The target is a SAM domain-containing protein from Brachionus.

Target sequence: MNKSGSEILTPKQQSQENIKDLESGQISQYSNSVYKWNVEKVLDWLNRKFPSQFDNWKETFIQNQITGEILLELTPECLSYLNITDSSLRDQFMLEIAIIKIRNEYDFIRRFKSQSSN

Starting binder: SEERELRKQRAEIYKALINYMNSPYSENLKRIKEKVENGEATEGDAEILEEYEKVIERLLKKIPR

Structure prediction before any mutation:
């Protein structure tokens, strides 16, 4: 396992994520709050994006405690460690992570513009 | 043929997103985000964000749904 992602995480951020998720609504669910997701929310996302693979992958995501912060740091090498070894599925997984990051950046810009307009 | 087209479409989207993430736009956006969180964003930063919004909108139009 690549250690760089997991050494950044602290338990306190997971507690704060739960409170803020209740305030943020649906758009924050997959955009600017993904890095605050606990493992359960990552699993919900995993099941939505990869329903045919969910039963195969969910246990290793639980065992490795893949939170939103770790999800956004995953590399193809990390995915191989998590038993995502098919190259087409790895490419699709990396695409889904990239989409989260781009939408998170877009949401940030839109919110900044909305706050500046006020 | 439909499978081949879908694979090509996903590969094109993936390449575009990876190119964006490796570009100066993505690094500059991180820097500006930190400035906004610290209350230090400038008018120049706001102009840069408008430019980046247009780039990101083009990328998002390539993504299904």

Every structure and every effect on binding here is a model's informed guess, computed rather than measured.

Do Y14T, L29N and A46E improve binding to the target? No, predicted binding is far worse than for the parent sequence, the best design so far. The binder's Y14 rests on the target's M94 and L95, L29 on its E105, F108 and I109, and A46 on its F112. Putting polar side chains against these largely greasy surfaces is a plausible cause, but the variant cannot be placed reliably.

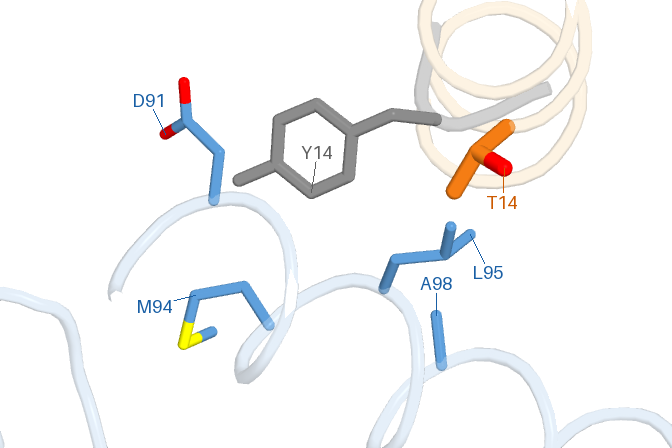
Y14T overlaid on the earlier pose near the target's M94 and L95, with the old side chain gray, the new one orange and target residues blue. Each close-up shows one of several predicted models, with close polar atoms joined by dashes; some don't hold up in repeat predictions, and the text doesn't count them.

Do I13T, K33I and L49Y leave the binder better or worse off than the parent sequence? Much worse, by prediction. The binder's I13 only grazes the target's L95, while K33 lies against its F108, and L49 sits among its F108, I109 and F112. A tyrosine may be too bulky there, though no dependable pose emerges to separate the three substitutions.

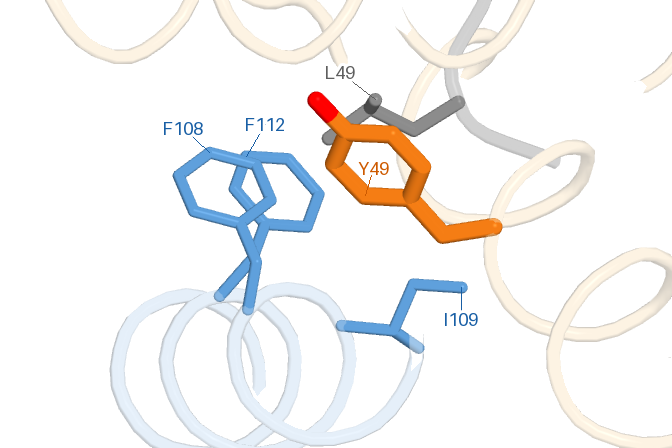
L49Y beside the target's F108, I109 and F112.

True or false: do R10L, Y20R and L60I make a weaker binder? True, it is predicted to weaken. The binder's R10 brushes the target's Q92 and L95, Y20 covers its I102 and hydrogen-bonds to its E105, and L60 meets its I102 and Y106. Arginine might seem a natural partner for E105, but the model settles on no arrangement that could show such a pairing.

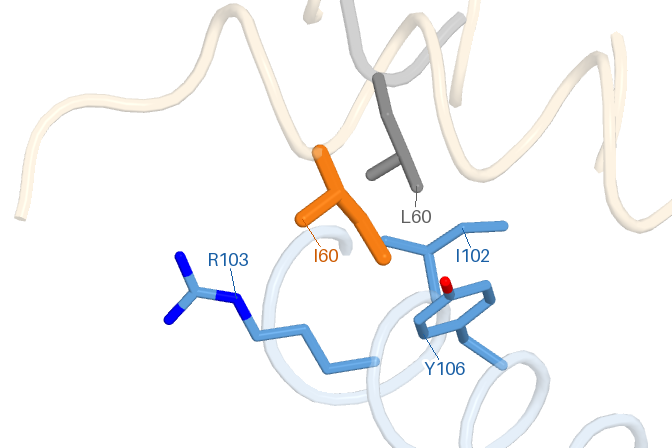
L60I with the target's I102, R103 and Y106.

Is the Y20R, Y52L and L60I variant worth synthesizing for tighter binding? No, it is expected to bind far worse, and its pose is again uncertain. The binder's Y52 makes only glancing contact with the target's I109. Y20R and L60I recur from the previous step, which casts suspicion on that pair without singling out either.

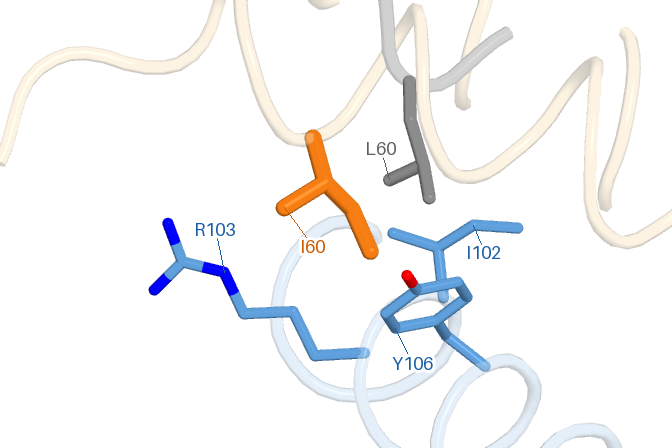
L60I near the target's I102, R103 and Y106.

Do Y14L, E53D and L60M improve binding? No, modelled binding gets worse. On helix 1, the binder's L14 still meets the target's M94 and L95. On helix 3, M60 adds the target's R103 to its neighbors, while D53 keeps the glutamate's salt bridges to the target's R110 and K113 but stops packing against Y106 and K113. The binder's E57 also loses Y106. Keeping the charge pairs may not make up for thinner packing.

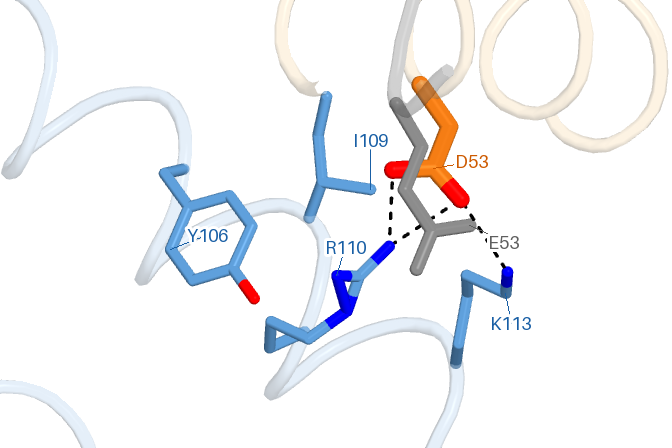
E53D among the target's Y106, I109, R110 and K113.

With M21H, E53L and P64S, is binding better or worse? Worse, the model predicts. The binder's M21 lies against the target's K101, and P64, in the tail, skims its R103. Leucine at 53 cannot form the glutamate's salt bridges, but with two other substitutions and no trustworthy pose, we cannot say that this is the cause.

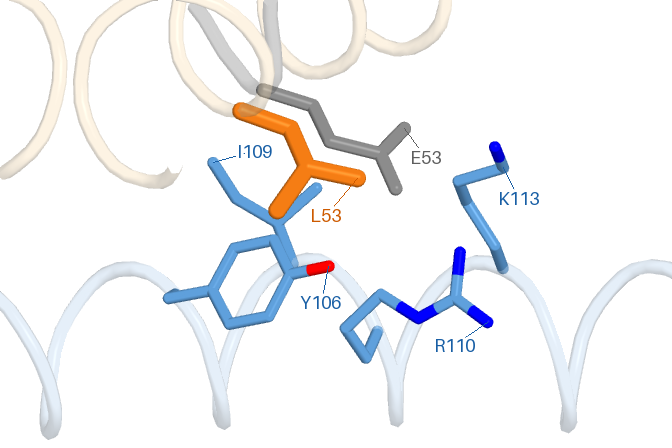
E53L overlaid on the earlier pose, by the target's Y106, I109, R110 and K113.

True or false: do Y14F and Y20M weaken binding? True, according to the prediction. The binder's F14 retains the target's M94 and L95. M20 keeps the target's I102 but gives up both packing and a hydrogen bond with E105. The binder shifts, its K33 pairs with the target's E105, and its L29 leaves I109. Both substitutions remove a tyrosine hydroxyl, and either could contribute.

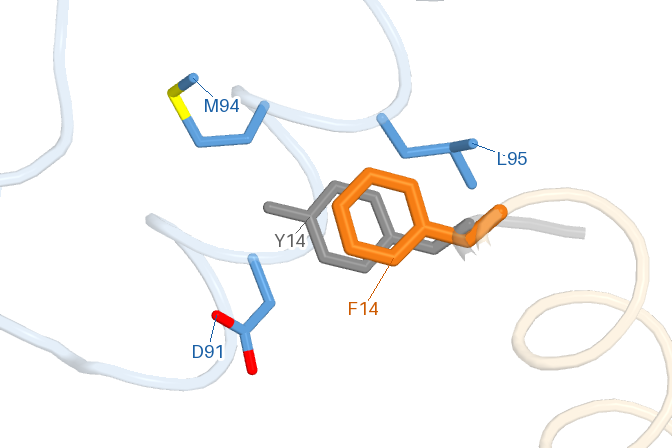
Y14F next to the target's D91, M94 and L95.

Is the L17Y and R65A variant worth making? No, its expected binding is weaker. R65A removes a positive charge near the target's K49, which ought to relieve repulsion. But where the binder's L17 touches the target's A98 and I102, tyrosine reaches only I102. The pose moves, and the binder's Y20 loses I102 and E105. A rigid ring at 17 probably fits this surface poorly.

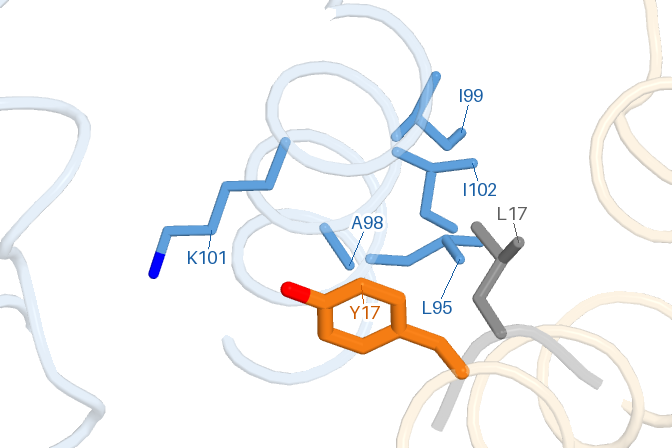
L17Y facing the target's A98, I99 and I102.

Do L17M, M21L and R31K improve binding? Yes, predicted binding improves, and this becomes the parent sequence. In a shifted pose, the binder's M17 adds the target's I99 to A98 and I102, and L21 adds A98 and I102 to K101. The binder's Y14 now reaches A98 too, while position 31 has no lasting contact either way. The likely gain is fuller hydrophobic packing along helix 1, with flexible methionine fitting where tyrosine seemed not to.

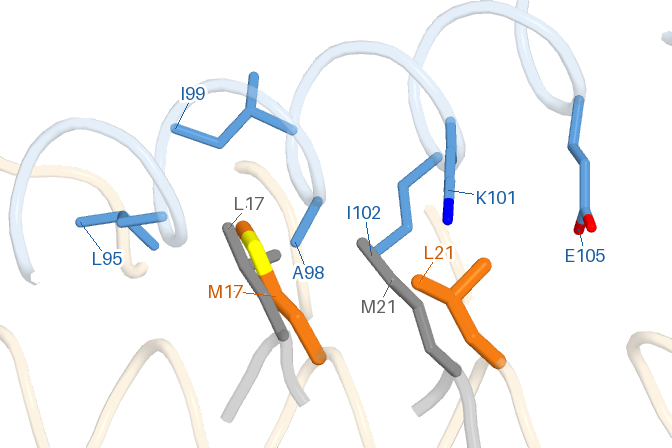
L17M and M21L against the target's A98, I99, K101 and I102.

Do Y14F and E53A leave this new parent sequence better or worse off? Far worse, as computed. The binder's F14 loses the target's A98. Alanine at 53 keeps only the target's I109, giving up Y106 and both the packing and the salt bridge with K113. Lost reach at 53 is a likely factor, although Y14F has now appeared in two predicted setbacks.

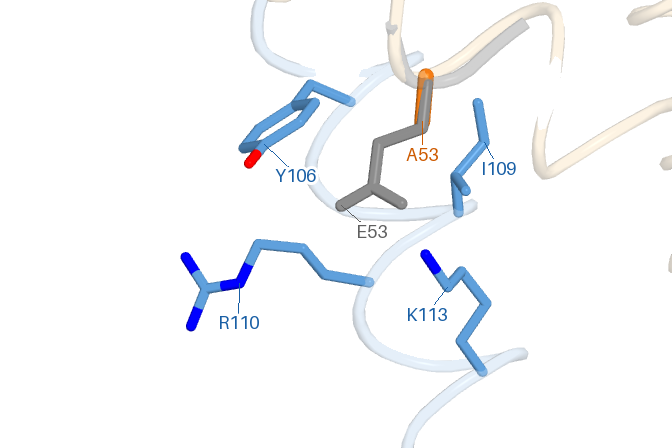
E53A opposite the target's Y106, I109, R110 and K113.

True or false: do S26R, K33M and E37Y weaken binding? False; predicted binding barely moves, and the parent sequence stays. On helix 2, the binder's R26 replaces serine's hydrogen bond to the target's E105 with a salt bridge, M33 touches E105 as well as F108, and Y37 finds no steady partner. Meanwhile the binder's Y14, Y20 and L29 each lose some packing, so gains and losses may cancel.

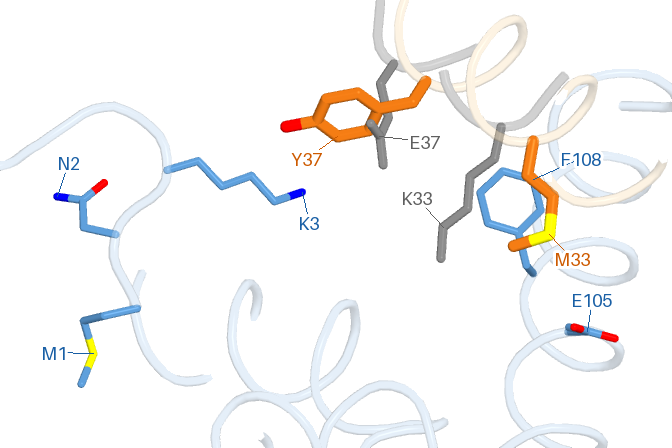
E37Y and K33M with the target's E105, F108 and N-terminal M1, N2 and K3.

Is the A11K and A46K variant worth synthesizing? Probably not; modelled binding looks unchanged, so it is set aside. The binder's K11 only skims the target's D91, and its L49 loses the target's F108. K46 lies against the target's F112 as alanine does, presumably through its hydrocarbon stem, so that position seems to have room to spare.

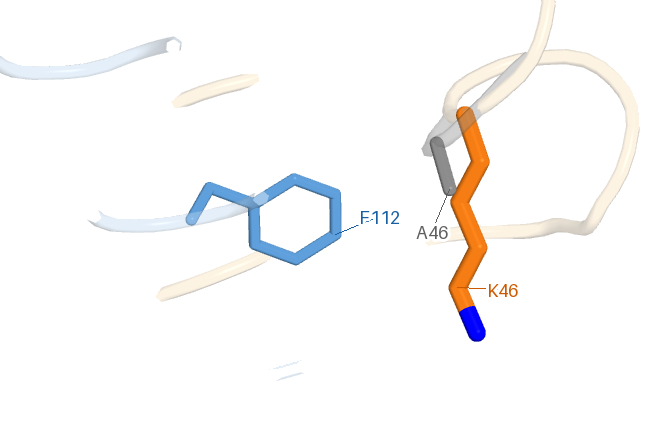
A46K beside the target's F112.

Do I48A, I56L and I63V improve binding? Yes, the prediction is better, and all three carry forward. The binder's position 48 has no regular target contact, and V63 meets the target's I99 as isoleucine does. L56 adds the target's I102 to E105 and Y106. As the pose shifts, the binder's E50 gains a salt bridge to the target's K113, while L49 loses F108 and E57 its hydrogen bond to Y106. Leucine, branching farther from the backbone, may fit better, though its effect is not isolated.

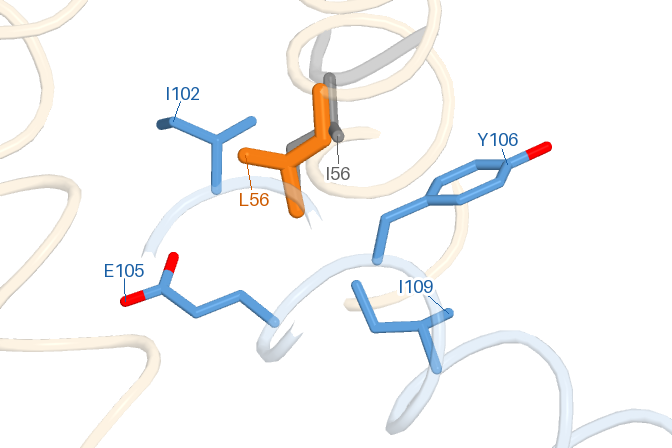
I56L with the old binder overlaid on the new pose, by the target's I102, E105, Y106 and I109.

With Y20Q and E53M, is binding better or worse? Better, the model says, and this is the new parent sequence. The binder's Q20 hardly reaches the target's I102 and loses the hydrogen bond to E105. M53 gives up both salt bridges yet still packs against the target's Y106, I109, R110 and K113. The binder resettles: its R7 meets the target's S88 and pairs with D91, and L21 trades A98 for E105, while L59 leaves I102. The local losses do not explain the gain, which may come from the new seating.

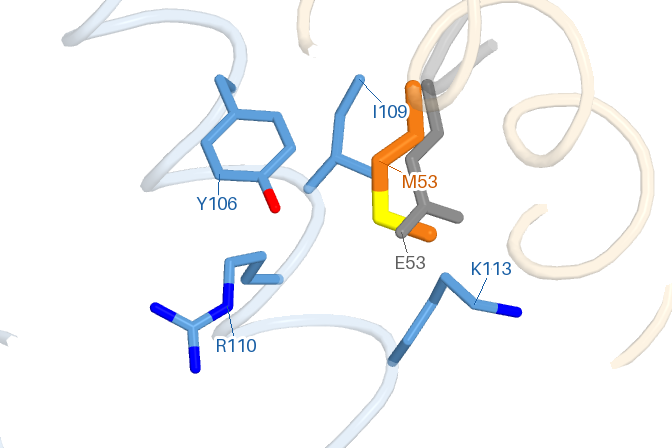
E53M amid the target's Y106, I109, R110 and K113.

True or false: do A46K and M53E weaken binding? False; computed binding is about equal, and the parent sequence stands. The binder's K46 keeps alanine's contacts with the target's F112 and K113. E53 restores the salt bridges to the target's R110 and K113 with the same packing as methionine, but the binder's R7 and E50 lose their own bridges. Charge pairs appear to be traded without net benefit.

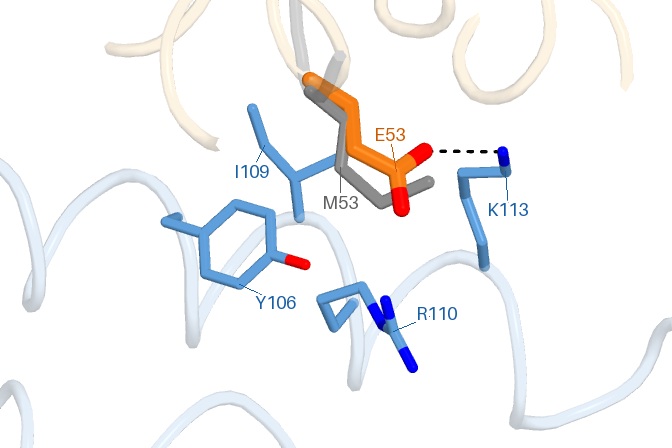
M53E facing the target's Y106, I109, R110 and K113.

Is the I13L and M53E variant worth making? Probably not; expected binding is much the same, and it is not kept. The binder's L13 settles more fully on the target's L95. E53 pairs with the target's K113 but loses R110, and the binder's R7 loses its bridge to D91. Two neutral returns to glutamate suggest that methionine is not essential, and that Y20Q may have mattered in the earlier gain.

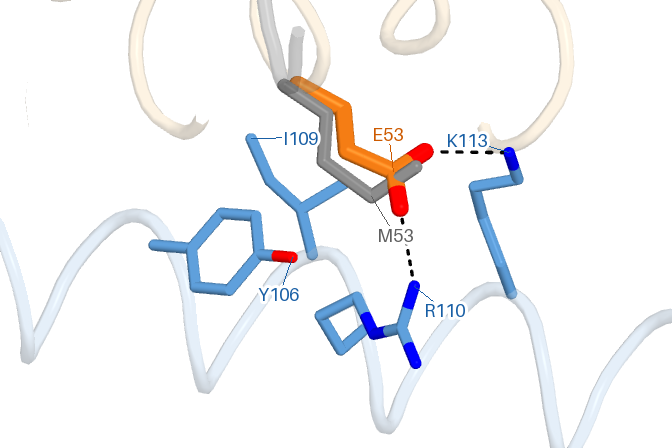
M53E alongside the target's Y106, I109, R110 and K113.

The best design overall carries L17M, Y20Q, M21L, R31K, I48A, E53M, I56L and I63V. It is predicted to bind far better than the start, with a confidently modelled interface.

Final binder: SEERELRKQRAEIYKAMINQLNSPYSENLKKIKEKVENGEATEGDAEALEEYMKVLERLLKKVPR

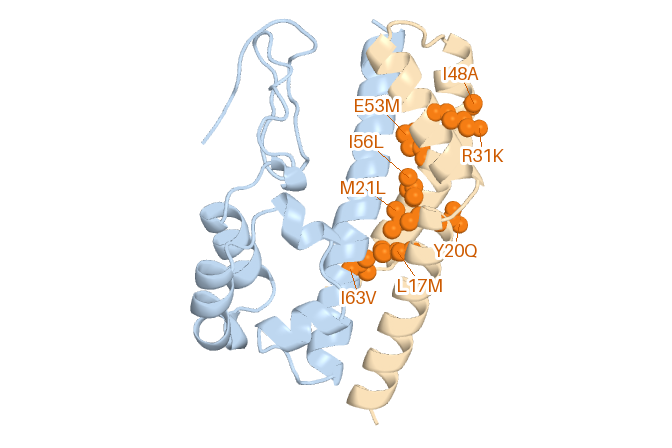
The final complex, with the target pale blue, the binder pale orange and side chains that differ from the start as orange spheres.

So what does this target want? The predictions favor close, mostly hydrophobic packing along its helical surface from M94 to K113. On the binder's helix 1, they favor tyrosine at 14 and the aliphatic pair M17 and L21, covering the target's M94, L95, A98, I99 and I102. The binder's L56 and L60 meet the target's I102 and Y106, while L29, V36 and L49 cover the patch formed by its F108, I109 and F112.

Binder position 53 seems to need reach more than charge. Methionine and glutamate both serve, whereas variants with alanine, aspartate or leucine are predicted to fare worse. Polar contacts complete the interface, from the binder's R7 to the target's D91, S26 and Y52 to E105, and E50 to K113, but new salt bridges do not reliably improve the prediction. Position 20 can do without its ring when it is glutamine.

The predictions discourage bulky rings at binder positions 17 and 49, polar replacements at 14 and 29, removal of the hydroxyl at 14, and Y20R paired with L60I. Each is tested alongside other substitutions, so these warnings remain inferences.